Interviewer: The starting design is an antibody Fv against a DUF2384 domain-containing protein from Bosea.

The target sequence is: MTEKFRHRSVVKNLSPEEAGQVILSIIEPRFASADVAYAWFRSEPLTGLSGRSALQLIAEGRAEAFLEYVEAIDAGVYA

The starting heavy and light chains are: VH: EVQLVESGGGLVQPGGSLRLSCAASGFTFKYYSIHWVRQAPGKGLEWVARIRISNGNTRYADSVKGRFTISADTSKNTAYLQMNSLRAEDTAVYYCAKDLIVIDLGGMDVWGQGTLVTVSS VL: DIQMTQSPSSLSASVGDRVTITCRASQDLIDNGLNGLAWYQQKPGKAPKLLIYWASTLKSGVPSRFSGSGSGTDFTLTISSLQPEDFATYYCQQSYSDPFTFGQGTKVEIK

Backbone model:
Amino acid sequence: MTEKFRHRSVVKNLSPEEAGQVILSIIEPRFASADVAYAWFRSEPLTGLSGRSALQLIAEGRAEAFLEYVEAIDAGVYA
Amino acid sequence: EVQLVESGGGLVQPGGSLRLSCAASGFTFKYYSIHWVRQAPGKGLEWVARIRISNGNTRYADSVKGRFTISADTSKNTAYLQMNSLRAEDTAVYYCAKDLIVIDLGGMDVWGQGTLVTVSS
Amino acid sequence: DIQMTQSPSSLSASVGDRVTITCRASQDLIDNGLNGLAWYQQKPGKAPKLLIYWASTLKSGVPSRFSGSGSGTDFTLTISSLQPEDFATYYCQQSYSDPFTFGQGTKVEIK
Repeated sequence: MTEKFRHRSVVKNLSPEEAGQVILSIIEPRFASADVAYAWFRSEPLTGLSGRSALQLIAEGRAEAFLEYVEAIDAGVYA
Repeated sequence: EVQLVESGGGLVQPGGSLRLSCAASGFTFKYYSIHWVRQAPGKGLEWVARIRISNGNTRYADSVKGRFTISADTSKNTAYLQMNSLRAEDTAVYYCAKDLIVIDLGGMDVWGQGTLVTVSS
Repeated sequence: DIQMTQSPSSLSASVGDRVTITCRASQDLIDNGLNGLAWYQQKPGKAPKLLIYWASTLKSGVPSRFSGSGSGTDFTLTISSLQPEDFATYYCQQSYSDPFTFGQGTKVEIK
């Protein structure tokens, strides 16, 4: 069973506040500081996701789609 | 279990000082902001201050700016409110609370039980 | 500072009634497509409890009889069928910008 499936399934059917905590724990280590991660989470438009930020996707109930996007980038699917 | 516990309230004379503590457990402290909110007897809620744990960034209500200092010790999972130059109008139950998500937009989901501060001659 | 005007200040209702409480902000609370507006319930001697955030998102564990609506400056909390445990004071709060101001509260009492 791949790590991708585990990561996506951990946010399935979570409330926005629960999903946000999980997503921040996954993405924060990728940034130089927590502040950079939080600003990105809150406001950075994701062109591959119609310009939505991570926060907006979570608010729309689309946390799983956000993680699929991240996992696709990590796997080099677009290479 | 996510928990916040306030302590340090008491009776103090006008012009005095007092330090409140907010001990946190059950969540990753650095991911959140801690707020102080007060409620005078029989009155509504008044936001006082906030600290973002990750970077130490602070904000204050105008009514307390220059007299109160919010701080945190991440090694102890504890936030503090240092209150100087206390006035009778500072008399209130003081609550600490954590924000819902590491951003400011979500409100405050977990609150302590409150600690009473009485400023009286 | 953003002023939050809540109405009514108090109301009397019976178990089973539909209750509405309104909250008006002195400016638009939308940031990144989300309303910075929360609703709290407070019972005497207790800390406030978060019910609703982002104007209309129900906090996990809160009963579905609570709902929030509105956007921008005008917001409503609705209790669809009032229960005995719902007699309390309710506050709105803007979470858009510091100072994160509260409405003055609405006390819901037994008729």

How does it sit?

Designer: Across a largely helical surface. Numbering each chain sequentially, heavy Lys30, Tyr31 and Tyr32 meet target Gln21, Ser25 and Glu28, while heavy Ser54 and Asn55 hydrogen-bond to target Asp35. Heavy CDR3 lies against target Glu17, Tyr38 and Phe41. Light Tyr53, Lys59 and Ser60 surround target Glu17, and light Leu34 and Trp54 cover target Leu55 and Ala59. All structures and effects on binding here come from computation, not experiment.

Interviewer: What happens with heavy Y32I/S54I and light Y53A?

Designer: Predicted affinity decreases. The replacements remove side chains that hydrogen-bond to target Gln21, Asp35 and Glu17, respectively. That may matter, but the variant's placement is too uncertain to describe new contacts.

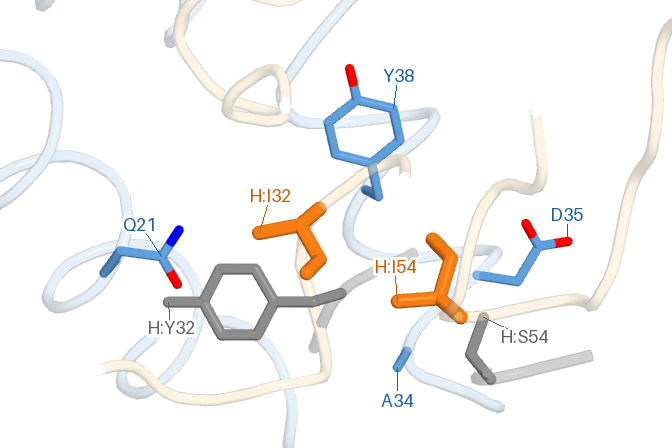
Heavy S54I/Y32I near target Gln21, Ala34, Asp35 and Tyr38, with old side chains gray, new ones orange and target residues blue. Throughout, dashed lines are the polar contacts of just the one model drawn; some don't hold up in repeat predictions, and the text doesn't count them.

Interviewer: And heavy L100V with light G33D?

Designer: The modelled interface improves, making this the parent sequence, the best so far, on which later replacements build. The smaller valine still rests against target Glu17, and aspartate, like glycine, only grazes target Gln56. These contacts don't explain the gain.

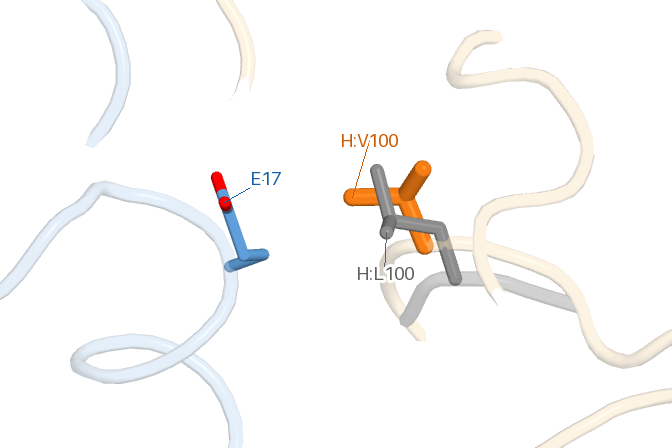
Heavy L100V beside target Glu17.

Interviewer: What about heavy R52Y with light D31E/D33E?

Designer: It is inferior by the score. Neither heavy 52 residue makes lasting contact, and light Glu31 preserves the salt bridge to target Arg42. Light Glu33 reaches target Arg52 but also approaches target Glu60, where repulsion could offset that attraction.

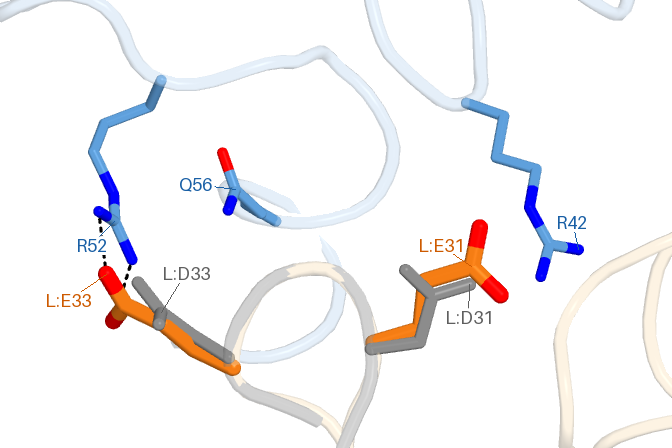
Light D33E/D31E with target Arg42, Arg52 and Gln56.

Interviewer: Suppose light D33E accompanies heavy S54N instead?

Designer: Predicted affinity is essentially unchanged, so the parent sequence stays. Light Glu33 again pairs with target Arg52. Heavy Asn54 keeps the hydrogen bond to target Asp35 and adds packing against Ala34 and Tyr38. Heavy CDR3, however, loses target Phe41 and Tyr38 while gaining Pro16 and Gly20, so the changes may cancel.

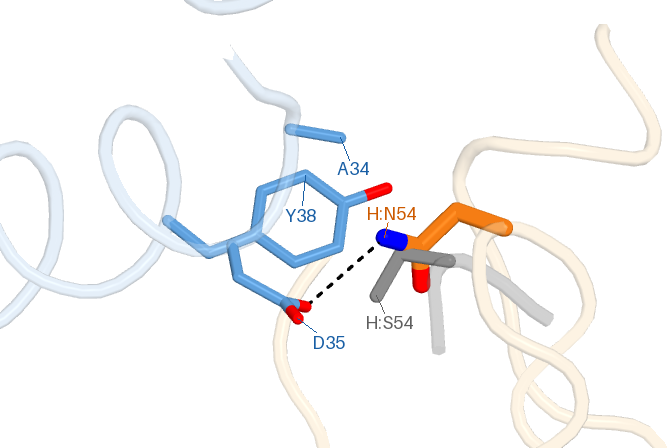
Heavy S54N among target Ala34, Asp35 and Tyr38.

Interviewer: How does heavy V102P with light N32L/S60G fare?

Designer: Predicted affinity increases, and all three are carried forward. Light Leu32 adds packing against target Arg42 and Gln56, whose long side chains offer nonpolar surface, and retains the backbone hydrogen bond to Gln56. Heavy Pro102 keeps target Leu24, gives up Tyr38 and may stiffen the loop. Light Gly60 holds target Glu17 through backbone alone. The credit can't be divided.

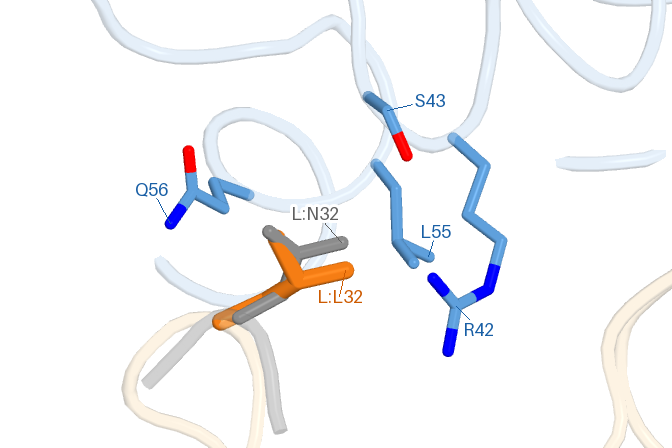
Light N32L beside target Arg42, Ser43, Leu55 and Gln56.

Interviewer: And heavy S54R/L105M?

Designer: The modelled interface holds about level, and neither is kept. Arg54 turns a hydrogen bond with target Asp35 into a salt bridge, perhaps gaining little because water competes for both charges. Met105, like leucine, only skims target Arg42.

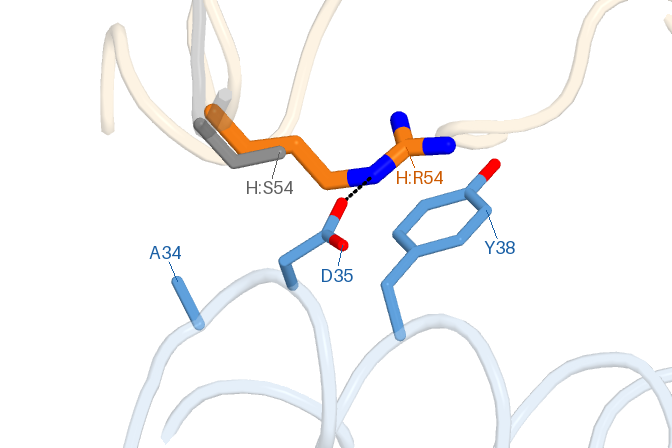
Heavy S54R with target Ala34, Asp35 and Tyr38.

Interviewer: What does heavy F27T/Y32W with light L34F do?

Designer: Predicted affinity is far lower. Heavy Trp32 loses tyrosine's hydrogen bond and packing with target Gln21, and heavy Thr27 loses a marginal contact there. Light Phe34 adds target Gln56, but heavy Ile103 leaves target Arg42 and Leu55, so the extra bulk may disturb the fit.

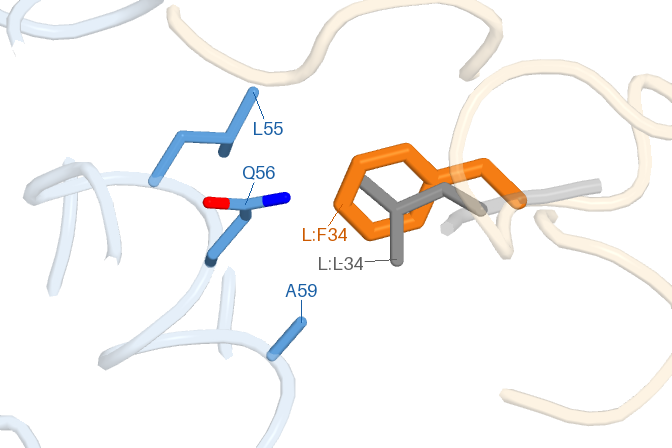
Light L34F against target Leu55, Gln56 and Ala59.

Interviewer: And heavy I101T with light L32N?

Designer: The modelled interface deteriorates sharply. Heavy Thr101 still touches target Glu17. Light Asn32 exchanges leucine's packing on target Arg42 and Gln56 for a hydrogen bond to the Arg42 backbone. Both replacements shed nonpolar surface, a plausible cost.

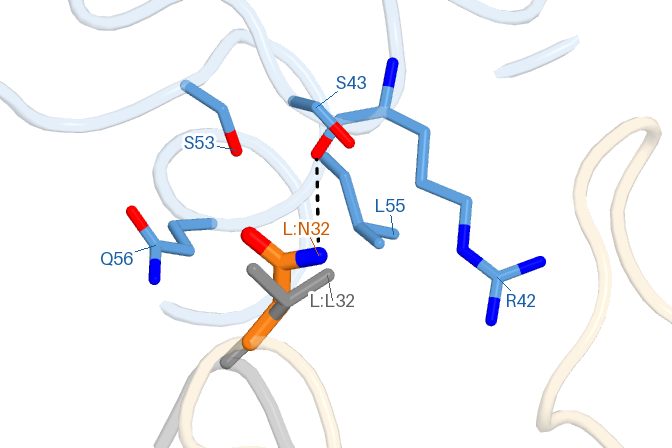
Light L32N near target Arg42, Ser43, Leu55 and Gln56.

Interviewer: What comes of heavy Y31N with light Y53L?

Designer: A large decrease in predicted affinity. Heavy Tyr31 lies across target Leu24, Ser25 and Glu28, hydrogen-bonding to the last, whereas asparagine bonds only with target Tyr38. Light Leu53 has no hydroxyl and loses the hydrogen bonds to target Glu17. Heavy Lys30's salt bridge to target Glu28 also disappears.

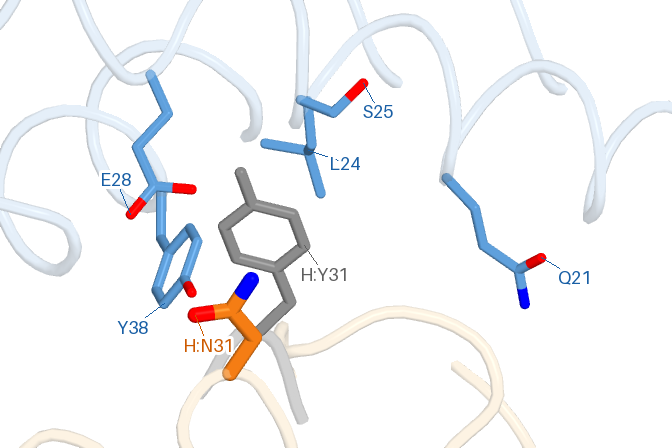
Heavy Y31N with target Leu24, Ser25, Glu28 and Tyr38.

Interviewer: How about heavy I103V with light Y96R?

Designer: It is superior by the score and becomes the parent sequence. Heavy Val103 keeps isoleucine's packing on target Arg42 and Leu55, while neither light 96 residue engages the target consistently. Elsewhere, heavy Thr28 gains packing and a backbone hydrogen bond with target Gln21, and heavy Pro102 reaches target Gly20. The benefit may be indirect, through how the loops settle.

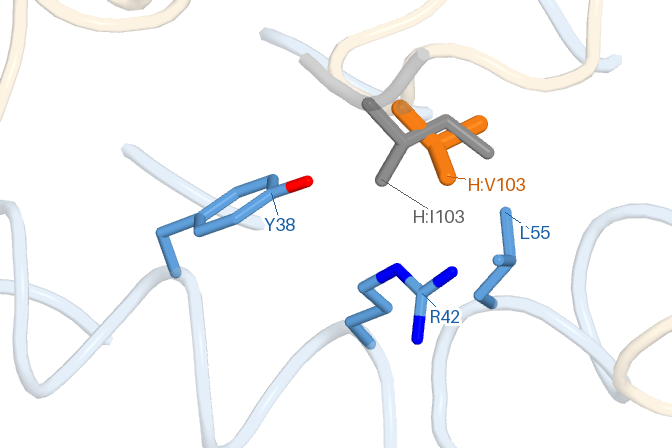
Heavy I103V near target Tyr38, Arg42 and Leu55.

Interviewer: And heavy R52S/S54A/V103L?

Designer: Predicted affinity is lower. Ser52 loses arginine's packing on target Tyr38, and Ala54 moves from target Ala34 and Asp35 to Tyr38. Leu103 trades target Leu55 for Tyr38 and Phe41. Heavy Thr28 also leaves target Gln21, suggesting a shifted fit.

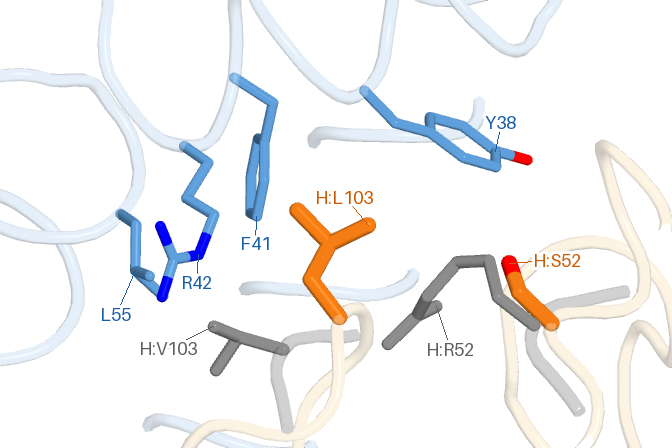
Heavy V103L/R52S with target Tyr38, Phe41, Arg42 and Leu55.

Interviewer: What follows from heavy P102S with light D33Q?

Designer: It is far inferior by the score. Heavy Ser102 touches target Tyr38 instead of Gly20 and Leu24. Light Asp33 forms a salt bridge with target Arg52 in this parent sequence, and neutral glutamine substitutes a hydrogen bond to target Gln56. Either lost interaction could contribute.

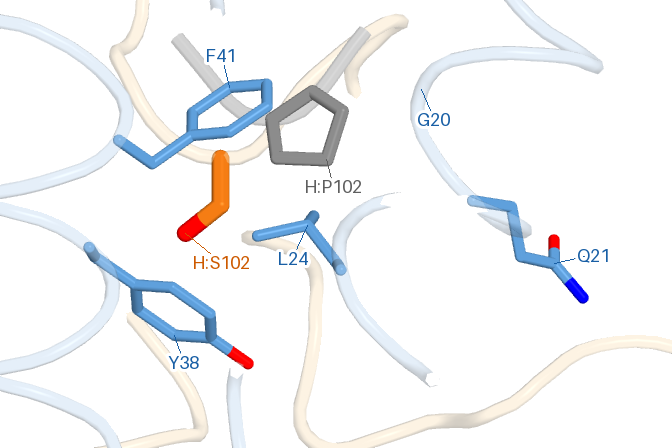
Heavy P102S near target Gly20, Leu24 and Tyr38.

Interviewer: And heavy I101M with light L32H/K59R?

Designer: Predicted affinity decreases steeply. Heavy Met101 keeps target Pro16 and Glu17 and adds Leu55, but light His32 loses the packing on target Arg42. Light Arg59 gives up lysine's salt bridge to target Glu17. Conserving a charge need not conserve its geometry.

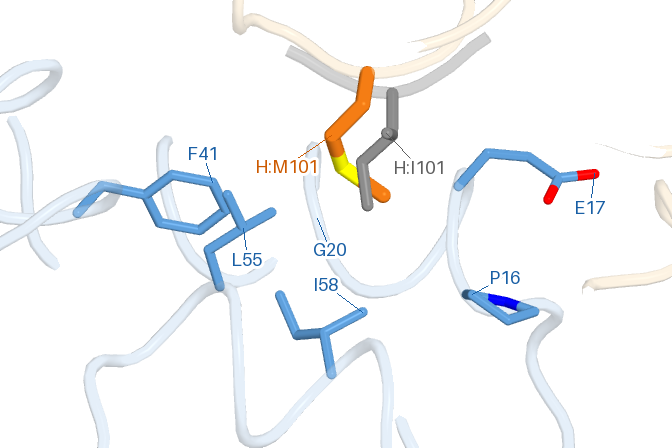
Heavy I101M beside target Pro16, Glu17 and Leu55.

Interviewer: What about heavy Y32R/R52K?

Designer: The modelled interface deteriorates. Arg32 still hydrogen-bonds to target Gln21 but lacks the ring's packing, and Lys52 loses target Tyr38. Heavy Thr28 and Lys30 lose their partners too. Hydrogen bonding alone may not replace what tyrosine supplies.

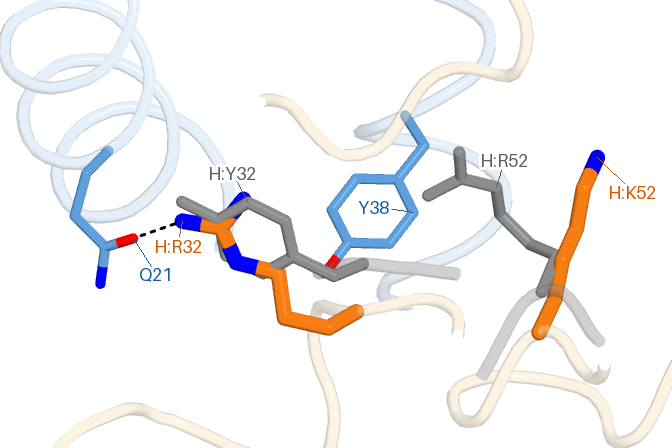
Heavy Y32R/R52K with target Gln21 and Tyr38.

Interviewer: How does a round with heavy K30N/Y31H and light L34W go?

Designer: Predicted affinity is much lower. Heavy Asn30 exchanges the salt bridge with target Glu28 for hydrogen bonds to Tyr38. Heavy His31 still bonds to Glu28 but no longer packs against it or target Gln21. Light Trp34 adds target Gln56, apparently without compensating.

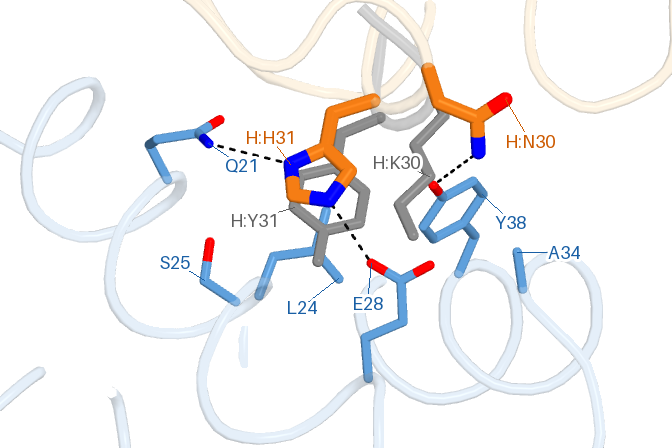
Heavy Y31H/K30N near target Gln21, Leu24, Ser25, Glu28 and Tyr38.

Interviewer: And heavy Y32I with light L34V?

Designer: The modelled interface deteriorates greatly. Heavy Ile32 loses hold of target Gln21, as do heavy Thr28 and Tyr31. Light Val34 seems too short to fill leucine's place, missing target Leu55 and only brushing Ala59.

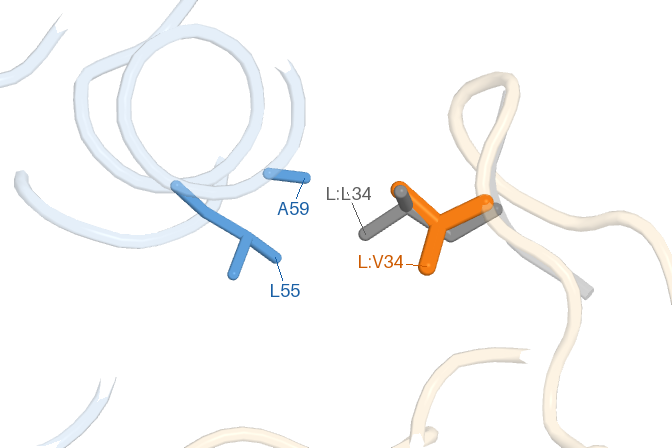
Light L34V beside target Leu55 and Ala59.

Interviewer: What about heavy S54F/I101G with light L32N?

Designer: By the score, it is far inferior. Heavy Phe54 trades target Asp35 for Tyr38. Heavy Gly101, without a side chain, loses target Pro16 and scarcely meets Glu17, and light Asn32 again gives up packing on target Arg42. The added ring probably cannot repay those losses.

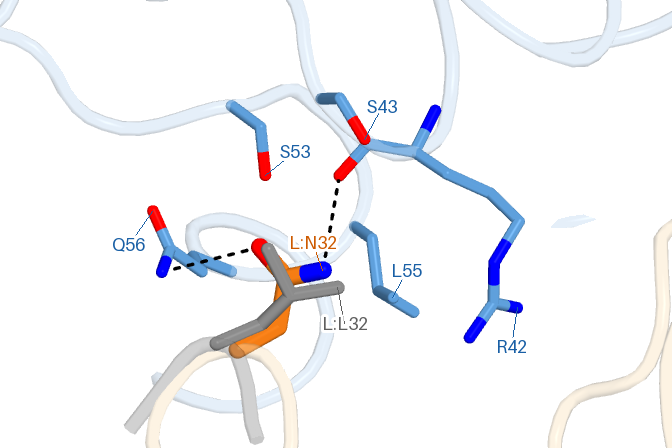
Light L32N with target Arg42, Ser43, Leu55 and Gln56.

Interviewer: And heavy R52L with light Y53L?

Designer: Predicted affinity decreases markedly. Heavy Leu52 maintains packing on target Tyr38. Light Leu53 touches target Glu17 but cannot hydrogen-bond to its side chain or backbone, a likely cost. The links from heavy Thr28 to target Gln21 and heavy Lys30 to target Glu28 also go.

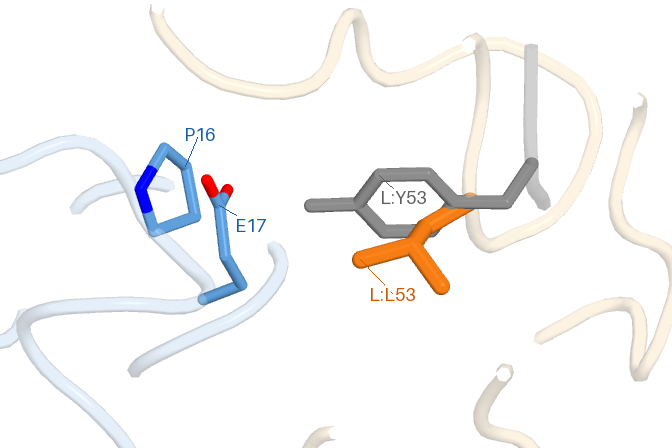
Light Y53L near target Pro16 and Glu17.

Interviewer: Which design comes out best overall?

Designer: The one carrying heavy L100V/V102P/I103V and light N32L/G33D/S60G/Y96R. Its predicted affinity is far higher than the starting design's, and its interface is modelled with confidence.

Its sequences are: VH: EVQLVESGGGLVQPGGSLRLSCAASGFTFKYYSIHWVRQAPGKGLEWVARIRISNGNTRYADSVKGRFTISADTSKNTAYLQMNSLRAEDTAVYYCAKDVIPVDLGGMDVWGQGTLVTVSS VL: DIQMTQSPSSLSASVGDRVTITCRASQDLIDLDLNGLAWYQQKPGKAPKLLIYWASTLKGGVPSRFSGSGSGTDFTLTISSLQPEDFATYYCQQSRSDPFTFGQGTKVEIK

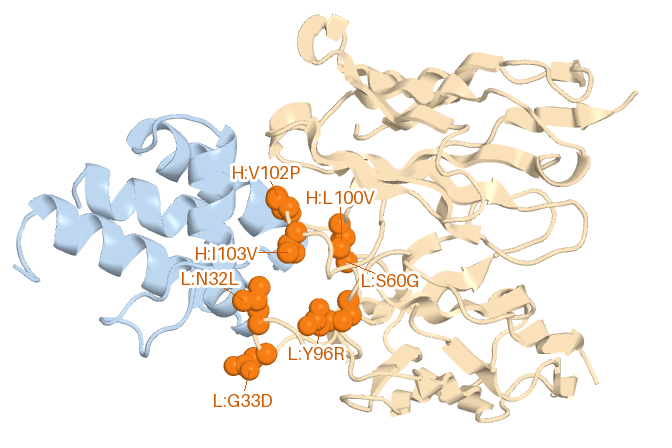
The whole final complex, with the target pale blue, the binder pale orange and side chains that differ from the start as orange spheres.

Interviewer: So what does this target want from a binder?

Designer: The replacements come in groups, so individual preferences are inferences. The predictions favor tyrosines that both pack and hydrogen-bond: heavy Tyr31 at target Glu28, heavy Tyr32 at target Gln21 and light Tyr53 at target Glu17. They favor complementary charges, pairing heavy Lys30 with target Glu28, light Lys59 with target Glu17, and light Asp31 and Asp33 with target Arg42 and Arg52.

Between these, they favor compact nonpolar side chains at heavy 100 to 103, with proline against target Gly20 and Leu24. Light Leu32 suits target Arg42, while light Leu34 and Trp54 cover target Leu55 and Ala59. Heavy 54, near target Asp35, appears to tolerate several polar residues.

The predictions argue against replacing those tyrosines, removing the paired charges, putting polar residues at light 32 or heavy 101 and 102, and making light 34 bulkier or shorter.